Trial substitutions in a minibinder against a mycobacteriophage Gene 88 protein

The target was the Gene 88 protein of a Mycobacterium phage, modelled with this sequence: MASLKRSNDRKVTNYVHVTKGGNATVGIANSIGLPSGQGFSCPDATAFCAKVCYAGKLEKVRKAVSSVLLHNWELLRDADLTDTVTLLSEMMADFVKDCDKKKAPKLFRIHWDGDFFSPTYVAAWARVIRDFSDVQFWAYTRVQTAAVYLHAQKLSNLSLYFSADPDNVDVARFLEGKGINIAYVDTTFAEGKAQFPTAVRCPELNNRDFDLINAKGSACARCGLCINGRKSVLFSTTKK

The starting design was a minibinder of 75 residues: SKEELKKDLKFLMELYKKVSKKNASESFFQRVKEFMQQLIEEGKEKGDTSFDKFYEELEKVSKENMLDFLEEKLG

The site was a mostly helical surface of the target. The binder's first helix lay along a largely hydrophobic patch that included Val148, Phe174 and Leu175, bordered by Lys178. Its second helix covered the target's Pro119, Val122 and Tyr149 and reached Asp44 in a loop. Both helices touched the target's Thr145.

All structures and binding effects here were predicted rather than measured, and experiments might show something different. Each trial was built on and compared with the parent, meaning the best design up to that point.

The first trial changed the binder's Phe11 to Lys and Gln38 to Met. Predicted affinity fell sharply. Phe11, on the first helix, had nestled among the target's Val148, His151, Phe174, Leu175, Lys178 and Ile180, while Gln38, on the second, had hydrogen bonded to the backbone of the target's Pro119. The variant could not be placed reliably. Burying a charge in that greasy patch would probably be costly, although the two substitutions were not tested apart.

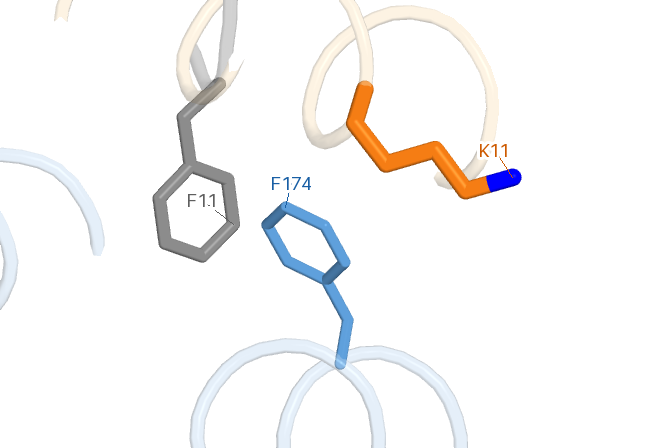
Binder Phe11 to Lys is shown near target Phe174, with the parent superimposed on the variant, the old side chain gray, the new one orange and the target blue. Each close-up shows one of several predicted models, with close polar atoms joined by dashes; the text counts only contacts that most of the models share.

In the second trial, Phe11 to Arg came with Leu39 to Ile, and the calculation strongly disfavored the pair. Leu39 had rested against the target's Tyr149, but what isoleucine did there is unknown, because the binding geometry was uncertain. Arginine, like lysine, is charged, and was plausibly a poor match for the surface that Phe11 had covered.

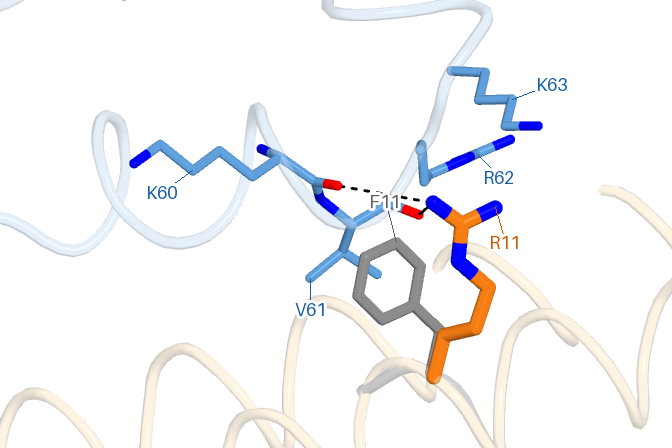
Binder Phe11 to Arg is shown with target Lys60, Val61, Arg62 and Lys63, with the parent overlaid on the variant.

The third trial combined Arg31 to Glu, Gln38 to Tyr and Glu42 to Leu, all on the binder's second helix. It ranked far lower than the parent. Arg31 had formed a salt bridge with the target's Asp44 and a hydrogen bond to its Thr145, and Glu42 had hydrogen bonded to its Tyr149 and Gln153. No trustworthy arrangement emerged for the variant. Glutamate could repel Asp44, and a leucine side chain cannot hydrogen bond, so either may have contributed, as may the bulky tyrosine.

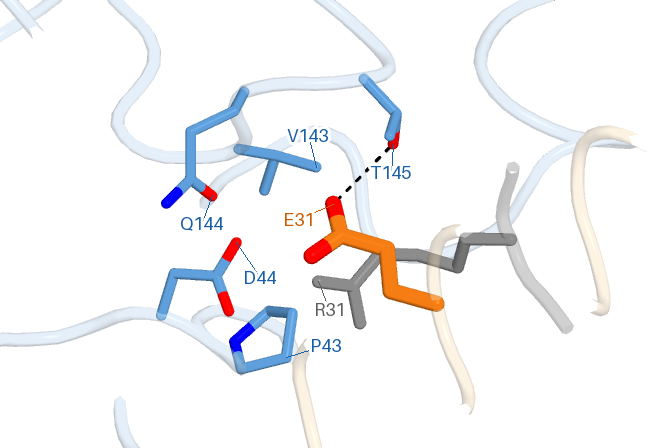
Binder Arg31 to Glu is shown with target Pro43, Asp44, Val143, Gln144 and Thr145.

The fourth trial introduced Lys6 to Leu, Leu12 to Phe and Asp68 to Ser. Predicted affinity rose, and this design became the parent. Leu12 had touched only the target's Val148, whereas the broader phenylalanine ring also reached Thr145 and Tyr149. Binder positions 6 and 68 made no lasting contact with the target before or after. The added packing at position 12 was therefore the most visible explanation, though it was not isolated.

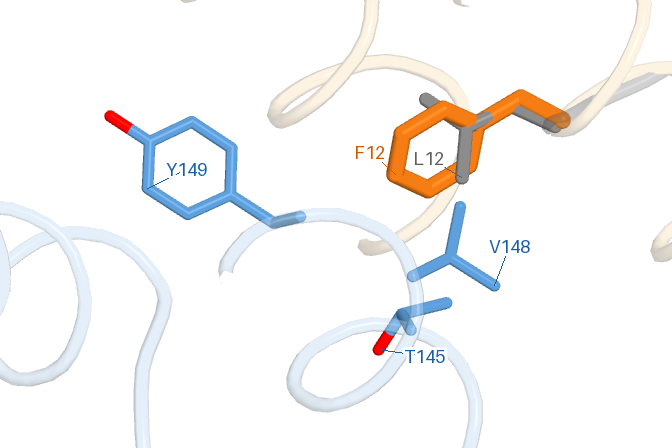
Binder Leu12 to Phe is shown with target Thr145, Val148 and Tyr149.

With Arg31 to Thr and Gln38 to Trp, the fifth trial slightly underperformed in silico. Thr31 lay against the target's Pro119 and Thr145 but lacked the arginine's salt bridge and hydrogen bond. Trp38 spread beyond the target's Pro119 onto Thr120, Ala123 and Tyr149. Elsewhere, the binder's Lys18 gained a salt bridge to the target's Asp170, while Glu14 lost its bridge to the target's Lys178. Gains and losses may have nearly cancelled.

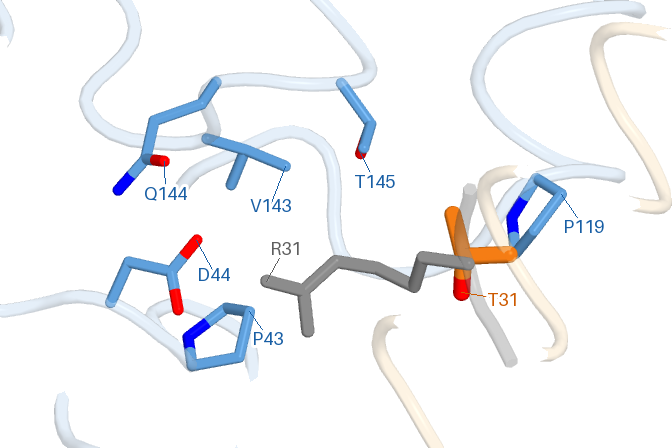
Binder Arg31 to Thr is shown with target residues including Asp44, Pro119 and Thr145.

The sixth trial paired Phe12 to Met with Arg31 to Gln. Predicted affinity was essentially unchanged, and the parent was kept. Met12 still touched the target's Thr145 and Val148 but not Tyr149. Gln31 preserved the hydrogen bond to Thr145 without the salt bridge to Asp44, and the binder's Glu14 again lost its bridge. Neither salt bridge, it seemed, was indispensable.

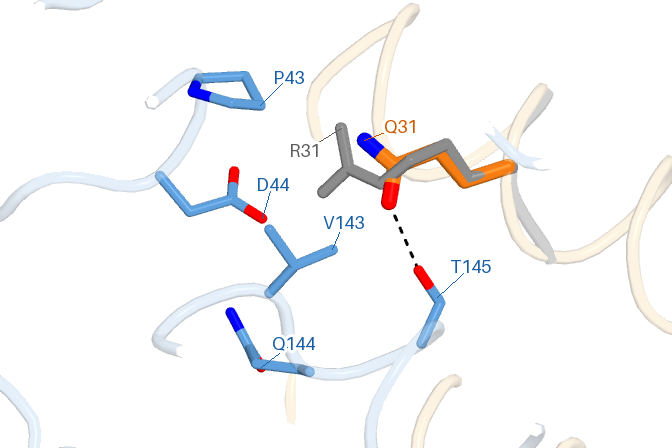
Binder Arg31 to Gln is shown with target Pro43, Asp44, Val143, Gln144 and Thr145.

The seventh trial made Leu15 to Met, Arg31 to Gln and Glu42 to Met, a combination expected to reduce affinity greatly. Leu15 had spanned the target's Gln144, Thr145 and Phe174, and methionine exchanged Phe174 for Val148. Met42 stayed against the target's Tyr149 but gave up the hydrogen bond to it. Since Gln31 had just been tolerated with the same contacts, suspicion fell on position 15, position 42 or both.

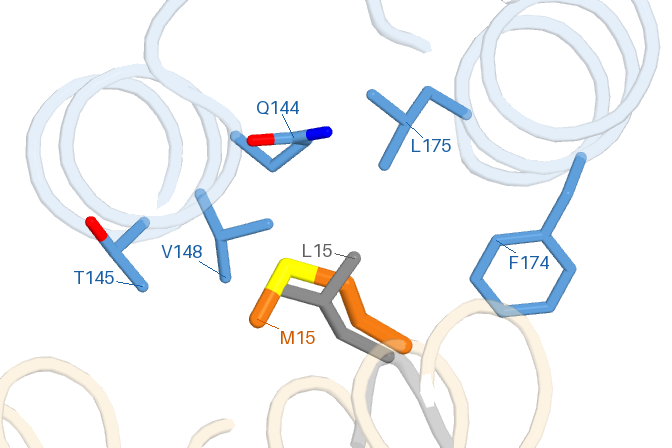
Binder Leu15 to Met is shown with target Gln144, Thr145, Val148, Phe174 and Leu175.

Leu15 to His and Phe35 to Thr made up the eighth trial, which ranked far lower. His15 kept the leucine's neighbors and even added a hydrogen bond to the target's Gln144. On the second helix, however, Phe35 had covered the target's Pro119, Val122, Thr145, Ala146 and Tyr149, and the small threonine reached only Tyr149. A new hydrogen bond probably could not repay so much lost packing, and the more polar histidine may have carried its own cost.

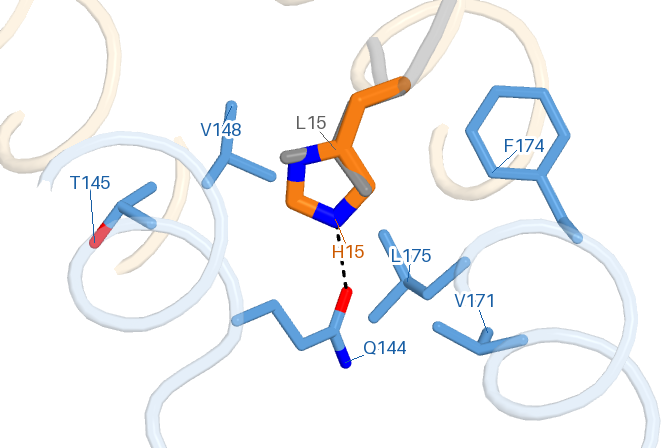
Binder Leu15 to His is shown with target residues including Gln144, Thr145, Val148 and Phe174.

The ninth trial changed Glu34 to Lys and Ser62 to Thr. It outperformed the parent in silico, and both substitutions were carried forward. Position 34, on the second helix, leaned on the target's Pro119 with either charge, and position 62, in a loop, had no persistent partner on the target. The contacts did not explain the gain.

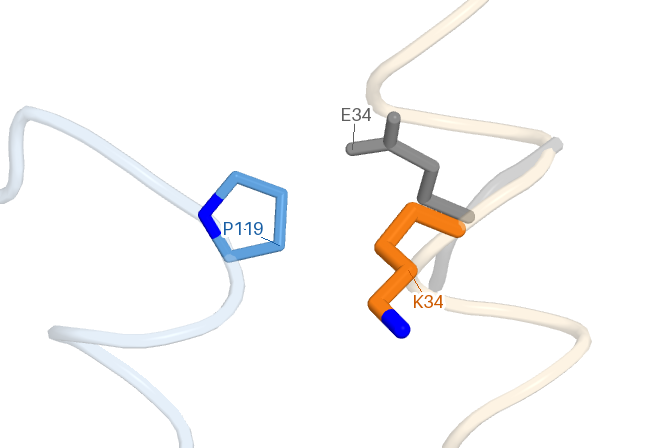
Binder Glu34 to Lys is shown with target Pro119.

The tenth trial brought together Phe11 to Tyr, Phe35 to Leu and Glu42 to Leu. Predicted affinity fell steeply. The modelled complex was too uncertain for its contacts to be read. In chemical terms, the trial added a hydroxyl to one well-packed ring, replaced another with a smaller side chain, and removed the group that had hydrogen bonded to the target's Tyr149 and Gln153. Any of these could have mattered.

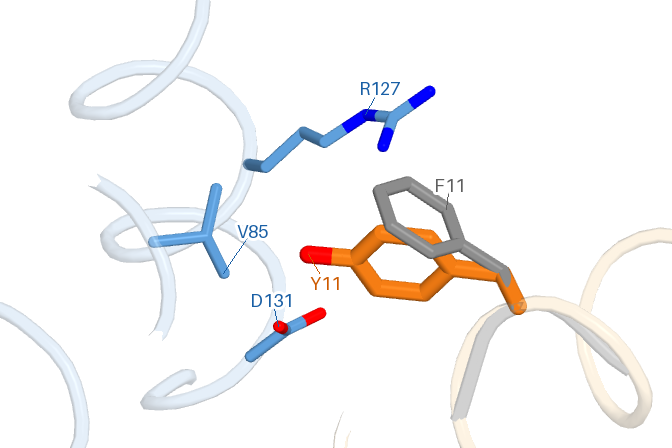
Binder Phe11 to Tyr is shown with target Val85, Arg127 and Asp131, with the parent superimposed on the variant.

In the eleventh trial, Asp8 to Asn and Phe35 to Asn were heavily disfavored by the calculation. Asp8, on the first helix, had touched the target's Ala152. The binder now docked differently, with Asn8 at the target's Arg230 and Lys231 and Asn35 at its Val200 and Arg201. Both asparagines made hydrogen bonds there. The move suggested that the original modelled fit depended on a large ring at position 35, though Asn8 may also have played a part.

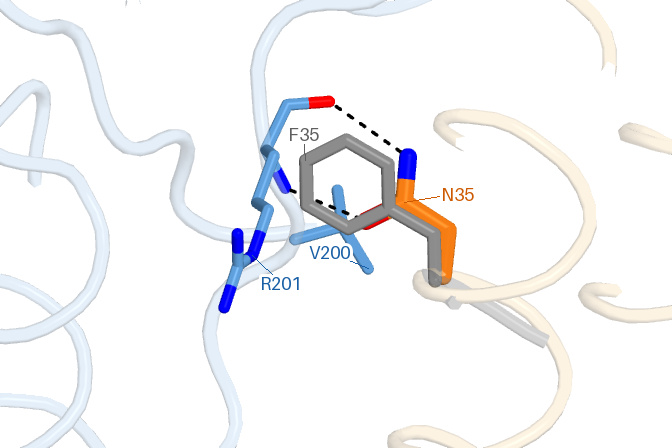
Binder Phe35 to Asn is shown with target Val200 and Arg201, with the parent overlaid on the variant.

The twelfth trial tested Phe11 to Tyr with Lys18 to Asn and underperformed in silico by a wide margin. Tyr11 kept the target's Val148, Phe174 and Lys178 but lost His151, Leu175 and Ile180. Further along the binder's first helix, Asn18 still met the target's Phe174 but no longer reached Asp170. Burying a hydroxyl without a partner is unfavorable, which may have kept the ring from seating fully, although a contribution from Asn18 could not be excluded.

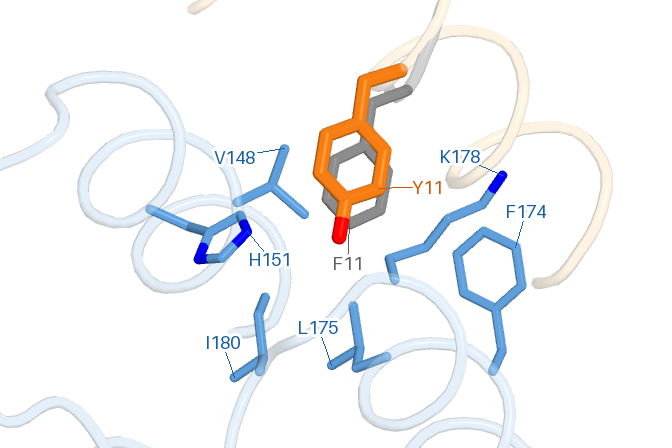
Binder Phe11 to Tyr is shown with target Val148, His151, Phe174, Leu175, Lys178 and Ile180.

The thirteenth trial changed Ala24 to Val, in a binder loop, and Glu59 to Ser, in the third helix. The design ranked lower. Neither position engaged the target consistently in either form. The binder's Gln38 lost touch with the target's Pro119, hinting at an indirect shift, but the contacts offered no clear cause.

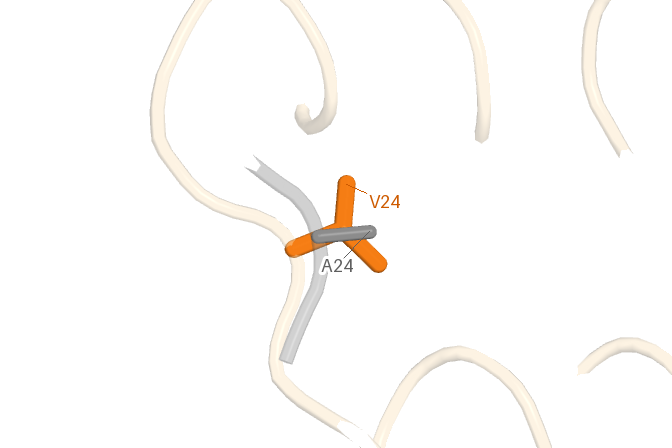
Binder Ala24 to Val is shown, with no target residue near enough to be drawn.

The fourteenth trial made Gln38 to Ile and Tyr55 to Arg. Predicted affinity rose slightly, and the design became the new parent. Gln38 had touched only the target's Pro119, while isoleucine also reached Ala123 and Tyr149, a largely nonpolar surface suited to a branched hydrocarbon. Position 55, on the third helix, had no stable target contact, so Ile38 was the likelier contributor.

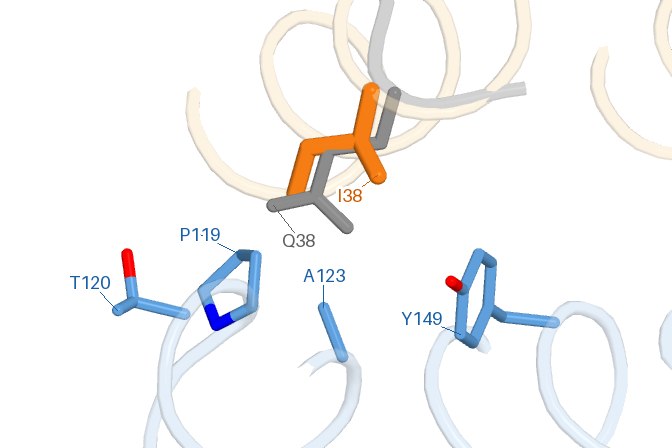
Binder Gln38 to Ile is shown with target Pro119, Thr120, Ala123 and Tyr149.

The fifteenth trial combined Glu14 to Gln, Phe28 to His and Glu45 to Ala. It ranked about level with the parent, which was retained. Gln14 replaced the salt bridge to the target's Lys178 with a hydrogen bond. Phe28 had rested on the target's Thr145, whereas histidine only grazed it and Gln144. Ala45 gave up a salt bridge that the parent made to the target's Arg127. These peripheral interactions apparently added little in sum.

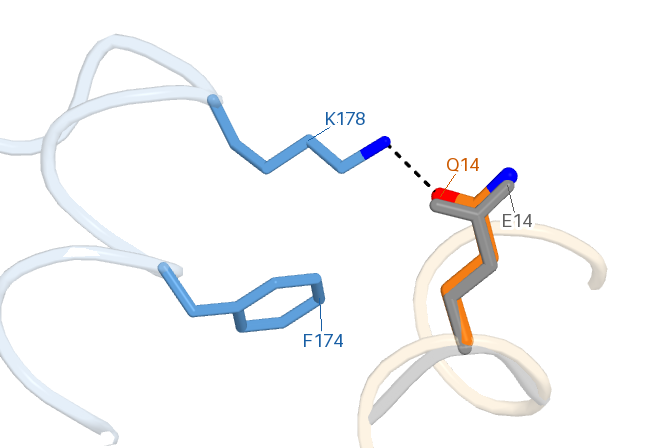
Binder Glu14 to Gln is shown with target Phe174 and Lys178.

In the sixteenth trial, Lys18 to Phe and Phe35 to Tyr left predicted affinity about where it was and were not adopted. Phe18 extended from the target's Phe174 onto Asp170 and Val171, and the binder's Arg31 made a hydrogen bond to the target's Thr145 that this parent lacked, with no evident net benefit. Tyr35 kept all the phenylalanine's contacts, suggesting that this position had room for a hydroxyl.

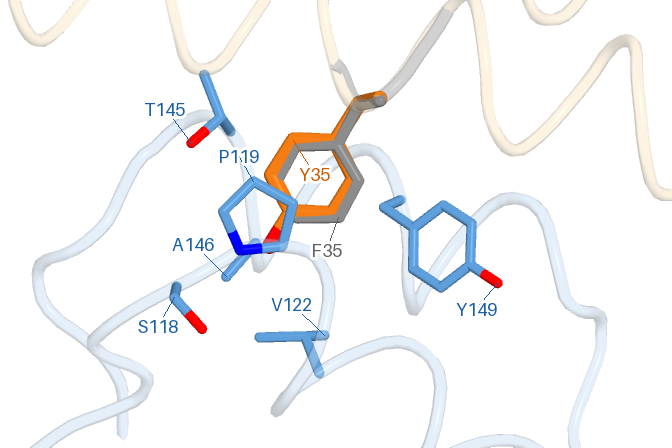
Binder Phe35 to Tyr is shown with target Ser118, Pro119, Val122, Thr145, Ala146 and Tyr149.

The best design overall came from the fourteenth trial. It carried Lys6 to Leu, Leu12 to Phe, Glu34 to Lys, Gln38 to Ile, Tyr55 to Arg, Ser62 to Thr and Asp68 to Ser. It ranked far higher than the starting design, and its interface was predicted with confidence.

Its sequence was: SKEELLKDLKFFMELYKKVSKKNASESFFQRVKKFMQILIEEGKEKGDTSFDKFREELEKVTKENMLSFLEEKLG

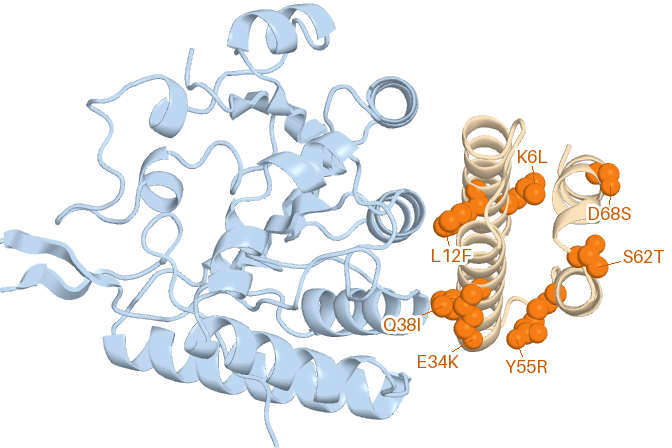
The whole final complex is shown with the target pale blue, the binder pale orange and the side chains that differ from the start as orange spheres.

Because substitutions always came in groups, the lessons for single positions remain inferences. The predictions favored two aromatic anchors on the binder: phenylalanine at position 11, against the target's Val148, Phe174, Leu175 and Ile180, and phenylalanine or tyrosine at position 35, between its Pro119 and Tyr149. Around them they favored hydrophobic packing from phenylalanine or methionine at 12, leucine at 15 and, modestly, isoleucine at 38. Glutamate at 42, hydrogen bonded to the target's Tyr149, appeared worth keeping. Position 31 accepted arginine or glutamine, lysine at 34 accompanied an unexplained gain, and the outer salt bridges seemed replaceable. The calculation disfavored designs with a charge or hydroxyl at 11, a smaller nonaromatic residue at 35, methionine or histidine at 15, an acid at 31, or a nonpolar residue at 42.